The target is a TlpA disulfide reductase family protein from Nocardioides.

Target sequence: MRVLPDLSLRCLTSQEEVRLRDLGGRAMVVNLWATWCGPCRAEMPMLQAAHDDLGGQVAFLGVGTKDPSTVAGPFLEEVGVRYPQVVDPAAELLRATQVPGLPVTLFLAPDGEIVDQHIGRLDRDTLDELVAKILEDAASRH

Starting nanobody, numbered sequentially along its chain: QVQLVESGGGLVQVGGSLRLSCVVSGSISSIVSMGWYRQAPGKRREMVADIFLGTDKNYAGSVKGRFTISRDNAKKTSYLQMNNVKPEDTGVYYCRLAIKLAYWGQGTQVTVSS

Modelled complex:
Amino acid sequence: MRVLPDLSLRCLTSQEEVRLRDLGGRAMVVNLWATWCGPCRAEMPMLQAAHDDLGGQVAFLGVGTKDPSTVAGPFLEEVGVRYPQVVDPAAELLRATQVPGLPVTLFLAPDGEIVDQHIGRLDRDTLDELVAKILEDAASRH
Amino acid sequence: QVQLVESGGGLVQVGGSLRLSCVVSGSISSIVSMGWYRQAPGKRREMVADIFLGTDKNYAGSVKGRFTISRDNAKKTSYLQMNNVKPEDTGVYYCRLAIKLAYWGQGTQVTVSS
């Protein structure tokens, strides 16, 4: 999958819909997770720390998968994740990845192209390597 | 067609305050990122403040604690509240809207007098 599918998903907090193909303008980490996913829970605090360290150089977006929005919010508060979230109760984005499980993390260039995909739990070193790759790619395009 | 119109620039004394506004007009599908950049003479355009998906606010280190970005969804307007301004804040301030491709306003001049 080289680009995000033509899907509109609802922001958890603002209730606004976002077309996934409108995402861009900045290097981005898109993380697919669910409240019932142990490995997702295990990595998410690290993802928040990386978001804070990058200070807006890289945007972070979570995709709450198969969960009702009523359980996603309390879960995010518990794990301490504050970056924006969209909800995907029908798992349409996960299905488009053709990956059978969670978590899945997509790494987007500023033009919205998917540069890399990571399947399963991330550690900080792997995240930093993949982020450095999209930042290097963004710099060479200017 | 999308247009961004900045307003509220002008002359302000060191230590003073100024509020910039950016109104989005035209037909757009979604607003992914909305923010403010500035350019001083002979310098590169730099990010001042940004809001990602309406909630995730980021600031340049040089303005953190002094400037506040906000957004009024109903009016499709972004605001930059500039407090305790310094001479180095002088420049042309541009509104930026990102929907995959960036859209820029024409800019509004902010001049901080000592």

All structures and outcomes here are computed predictions, and none has been tested by experiment.

## Variant 1: L53R and N58F

Both edits fall in the binder's CDR2, where Leu53 rests against target Val18 and Pro84, and Asn58 against target Gly55 and Gly56. The predicted binding call for the pair is a large loss. No reliable pose emerges. A charge on a nonpolar patch or a bulky ring against the glycine loop could be responsible, but the two cannot be separated.

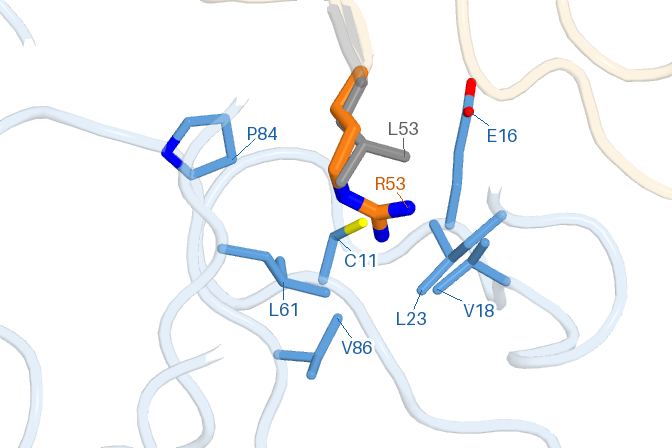
L53R is overlaid on the earlier pose near target Val18 and Pro84, with the old side chain gray, the new one orange and target residues blue. Only one of the repeated predictions is pictured each time, with dashes for its possible hydrogen bonds; only those that persist from model to model count as bonds in the text.

## Variant 2: S30G

In CDR1, Ser30 hydrogen-bonds to Asp22, in a target helix. S30G is expected to weaken binding. Glycine only grazes Asp22, and binder Lys100 loses its backbone bond to target Gly25. The missing hydroxyl and a looser loop may both contribute.

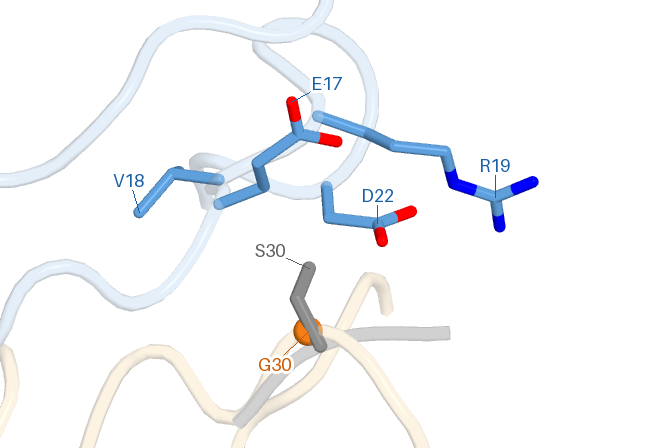
S30G is shown with target Arg19 and Asp22.

## Variant 3: S30T

S30T adds a methyl group to the same serine, keeping the hydroxyl that reaches target Asp22. With this swap, the design is modelled as a weaker binder. Threonine retains the hydrogen bond and also packs against Asp22, so the contacts do not explain the decline.

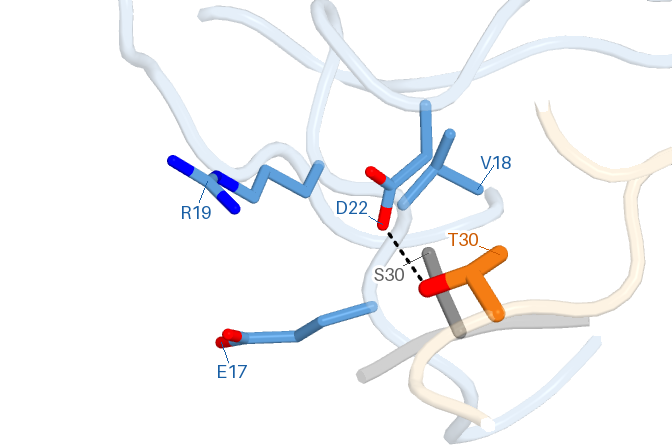
S30T is shown beside target Val18 and Asp22.

## Variant 4: F52Y

Phe52 of CDR2 lies against target Pro84 and the strand residues Met28 and Ala59. Introducing F52Y is predicted to lower binding sharply. The variant finds no dependable pose, which suggests that this nonpolar site cannot accommodate an added hydroxyl.

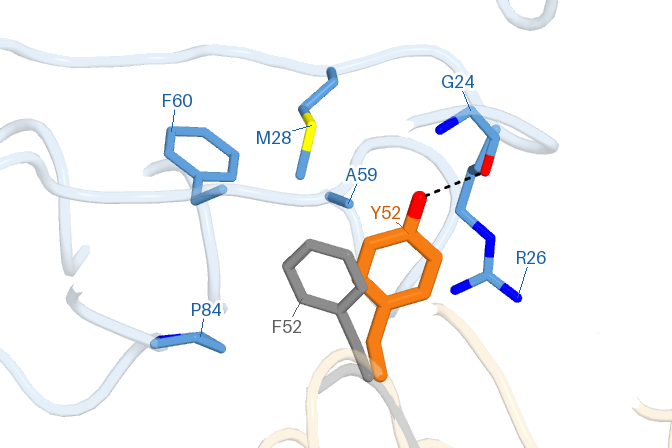
F52Y is shown among target Met28, Ala59 and Pro84.

## Variant 5: S29D

Ser29 of CDR1 also hydrogen-bonds to target Asp22. The computed call for S29D is a loss. The aspartate makes no lasting contact, and binder Asn73 loses its bond to target Glu16. Repulsion between the neighbouring carboxylates is a likely cause.

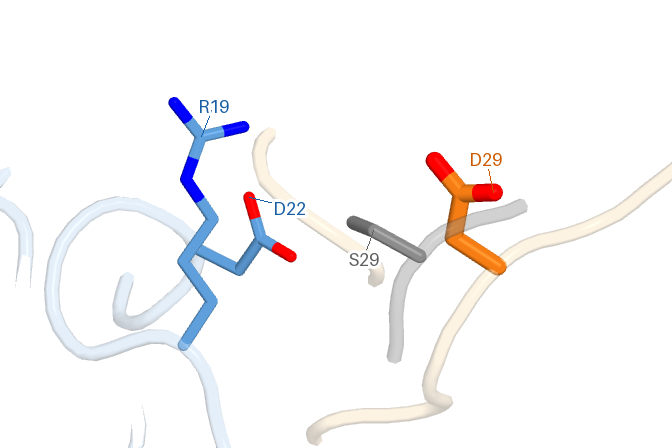
S29D is shown near target Arg19 and Asp22.

## Variant 6: K100L

Lys100 of CDR3 forms backbone-to-backbone hydrogen bonds with target Asp22 and Gly25. K100L is expected to weaken binding. Those bonds disappear, and leucine merely brushes target Arg21, Leu23, Asp111 and Gly112, although binder Phe52 gains contact with Leu23. The branched side chain may keep the backbones from pairing.

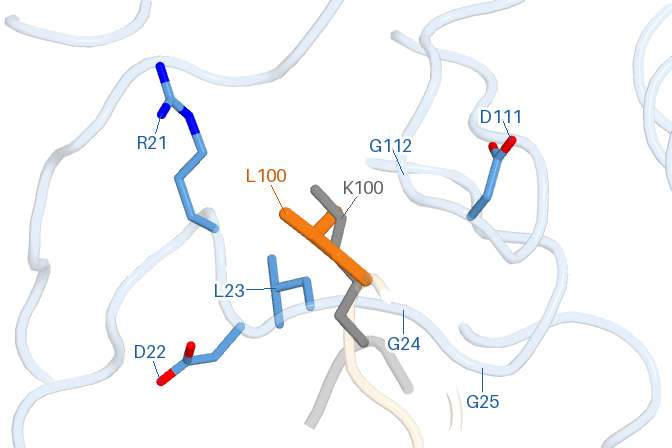
K100L is shown with target Arg21 to Gly25, Asp111 and Gly112.

## Variant 7: K100G

K100G removes the side chain altogether from the residue whose backbone pairs with target Asp22 and Gly25. The result is a stronger predicted binder, which becomes the working design. Gly100 pairs with Asp22 and Gly24, while binder Ala98 and Ala102 settle against target Gly25, and binder Met47 against target Gly56. Glycine probably lets CDR3 lie closer, outweighing the loss of binder Ser30's bond to Asp22, Asn73's bond to Glu16 and Asp56's packing on His51.

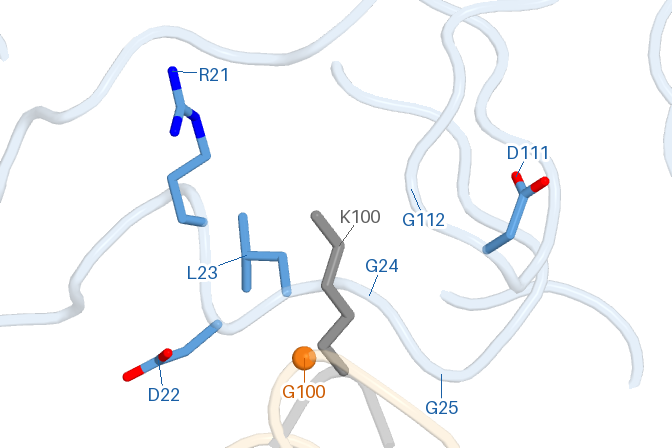
K100G is shown with target Asp22, Gly24 and Gly25.

## Variant 8: S29T and S33G

In the working design's CDR1, Ser29 only skims target Asp22, whereas Ser33 hydrogen-bonds to target Arg26. Introducing S29T and S33G is predicted to lower binding. Neither new residue holds a contact, and the pose shifts, with binder Asp56 trading its bond to target His51 for a salt bridge to Arg26. Losing the Ser33 hydroxyl is a plausible cause, though neither edit is tested alone.

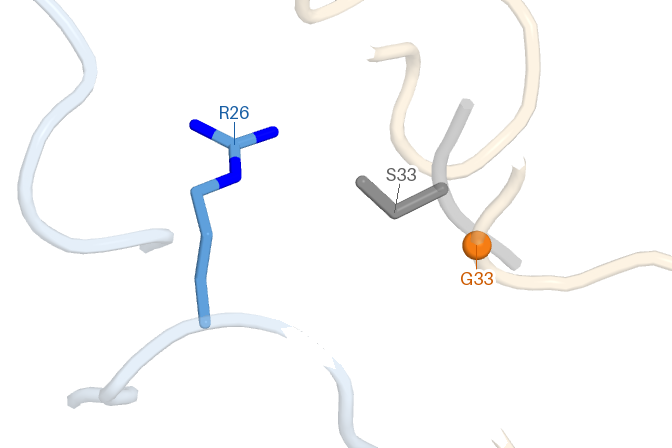
S33G is shown beside target Arg26.

## Variant 9: D50E

Asp50 of CDR2 forms a salt bridge with Arg26, in a target loop. The predicted call for D50E is a large loss. Glutamate keeps the bridge and packs against Arg26, but binder Ser33 loses its bond to that arginine and binder Asn58 leaves target Gly55. The longer side chain seems to disturb its neighbours.

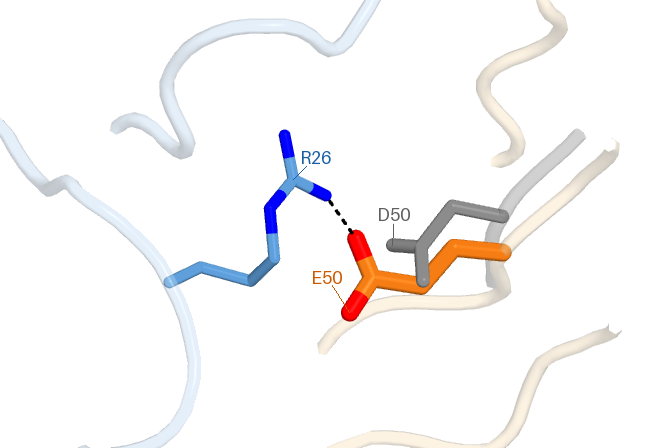
D50E is shown beside target Arg26.

## Variant 10: D50N

D50N gives the aspartate that bridges to target Arg26 a neutral amide of similar size. It is expected to improve binding greatly and is carried forward. Asn50 hydrogen-bonds to Arg26 and the backbone of target Gly56. Elsewhere, binder Phe52 gains packing on Leu23, Asp56 on His51, and framework Arg71 bridges to target Glu16, while Val32 loosens from the target. Since glutamate keeps the charge and fares poorly, short length and the amide's ability to donate a hydrogen bond probably matter more here than charge.

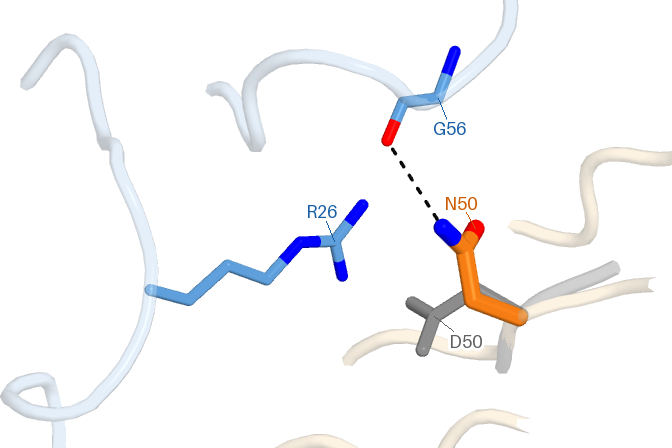
D50N is shown with target Arg26 and Gly56.

## Variant 11: I31L and V32I

In CDR1, Ile31 lightly touches target Glu16, and Val32 now only grazes target Asp22 and Leu23. Swapping in I31L and V32I gives a stronger predicted binder, and both edits join the working design. Ile32 packs against Asp22, Leu31 has no stable contact, and binder Ser30 gains a hydrogen bond to Glu16. Isoleucine may fill a gap while leucine helps reposition the loop, but the credit cannot be divided.

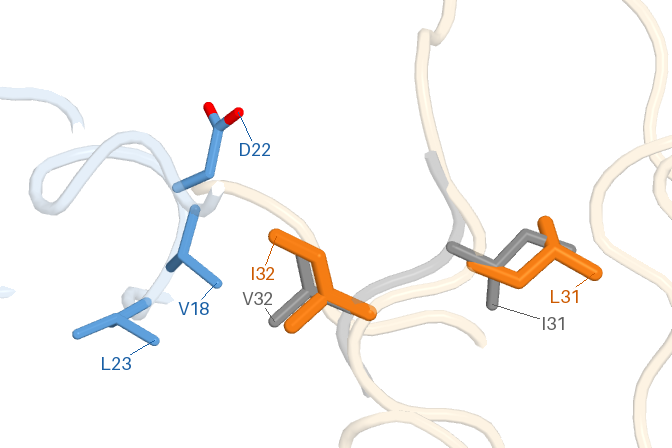
V32I and I31L are shown with target Val18, Asp22 and Leu23.

## Variant 12: S33R

S33R puts a long, positive side chain in place of the serine bonded to target Arg26. It is predicted to lower binding severely. Arg33 bonds to the backbone of target Leu23 and Gly24 and packs against Met28, but sits close to the like charge of Arg26. Binder Asn50 also loses its bond to target Gly56, and Leu53 its contact with target Cys11. Repulsion and crowding probably outweigh the new contacts.

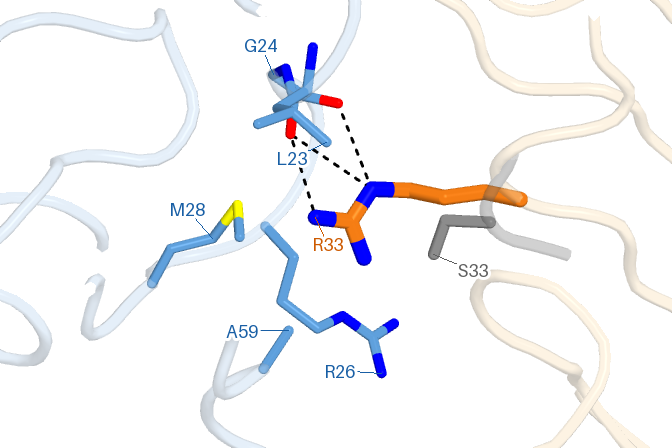
S33R is shown with target Leu23, Gly24, Arg26 and Met28.

## Variant 13: I99Y

Ile99 of CDR3 packs against target Asp22. The computed call for I99Y is essentially no change, so the working design keeps isoleucine. Tyrosine preserves the packing and adds a hydrogen bond to Asp22, which may do little more than replace one to water.

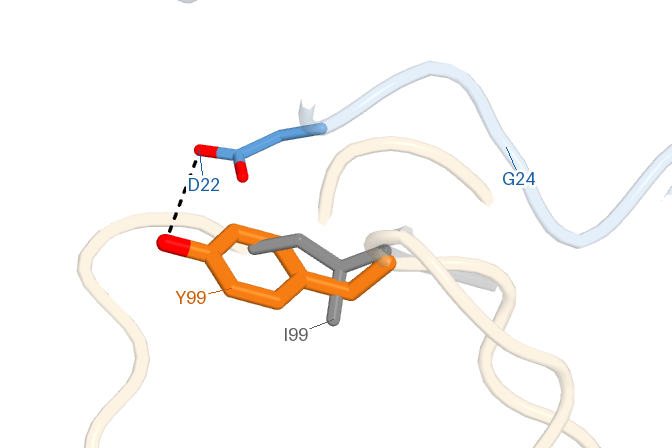
I99Y is shown with target Asp22 and Gly24.

## Variant 14: D56E and L101F

Asp56 of CDR2 hydrogen-bonds to target His51 and packs against it and Pro84, while Leu101 of CDR3 skims target Gly24 and Gly25. Together, D56E and L101F are expected to weaken binding. Both larger residues repeat their predecessors' contacts, leaving the decline unexplained and attributable to neither edit alone.

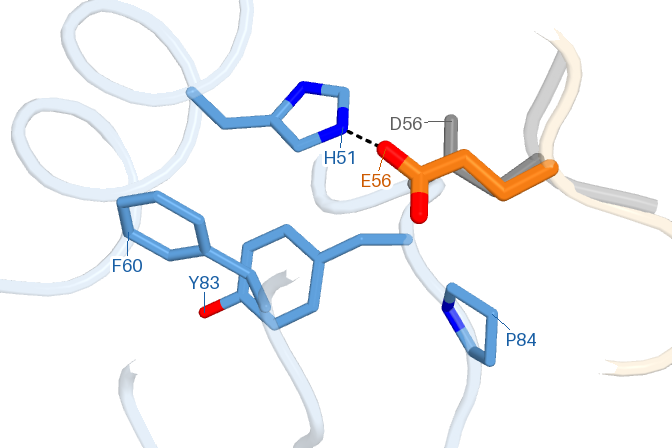
D56E is shown with target His51 and Pro84.

## Variant 15: A98V and L101I

In CDR3, Ala98 lies against target Gly25 and Arg26, and Leu101 has only glancing contact with the target. With A98V and L101I swapped in, the design is modelled as a weaker binder. Val98 keeps the packing and adds a backbone bond to Arg26, and Ile101 remains peripheral. Binder Gly100 gains a bond to the Gly25 backbone, but binder Arg96 loses its own. The β-branched residues may reshape the loop unfavorably, though the contacts give no clear answer.

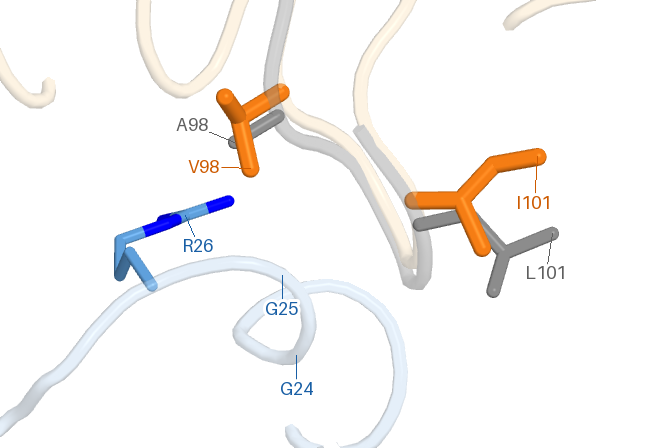
A98V and L101I are shown with target Gly24, Gly25 and Arg26.

## Variant 16: F52H

Binder Phe52 now packs against target Leu23, Met28, Ala59, Leu61 and Pro84. Introducing F52H is predicted to lower binding drastically. As with tyrosine, no credible pose results. That both a larger and a smaller polar ring fare so poorly suggests that the site needs a nonpolar one.

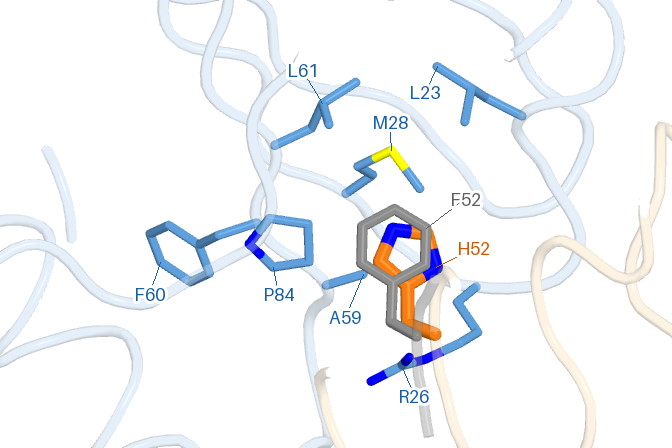
F52H is shown among target Leu23, Met28, Ala59, Leu61 and Pro84.

## The resulting design and the target's preferences

The best design is variant 11, which carries I31L, V32I, D50N and K100G. Its interface is modelled with confidence, and it is predicted to bind far better than the starting nanobody.

Final sequence: QVQLVESGGGLVQVGGSLRLSCVVSGSISSLISMGWYRQAPGKRREMVANIFLGTDKNYAGSVKGRFTISRDNAKKTSYLQMNNVKPEDTGVYYCRLAIGLAYWGQGTQVTVSS

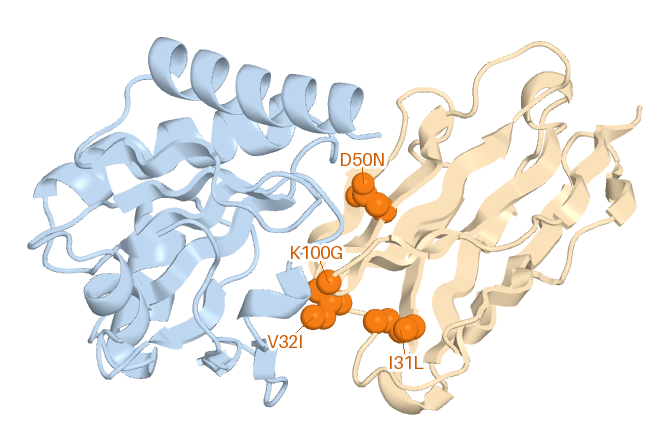
The final complex is shown with the target pale blue, the binder pale orange and the side chains that differ from the start as orange spheres.

The predictions favor a nonpolar core in CDR2, with Phe52 on the target patch around Met28, Ala59 and Pro84, and Leu53 beside it on Cys11 and Val18. Near target Arg26 they favor short, neutral polar residues: Ser33 bonds to the arginine, and Asn50 reaches the backbone of target Gly56, its steadier partner. In CDR3, glycine is preferred at position 100, where the backbone pairs with target Asp22 and Gly24.

Around this core, the favored design keeps binder Ser30 and Arg71 on target Glu16, Asp56 on His51, Asn58 on Gly55 and Gly56, and Arg96 and Ala98 on Gly25. Ile32, introduced with Leu31, packs on target Asp22, as does position 99, which accepts isoleucine or tyrosine.

The predictions disfavor polar rings at binder position 52, an acid at 29, glycine or threonine at 30, arginine at 33, glutamate at 50 and leucine at 100. Added contacts alone are a poor guide on this surface, where a close fit appears to count for more than extra bulk or charge.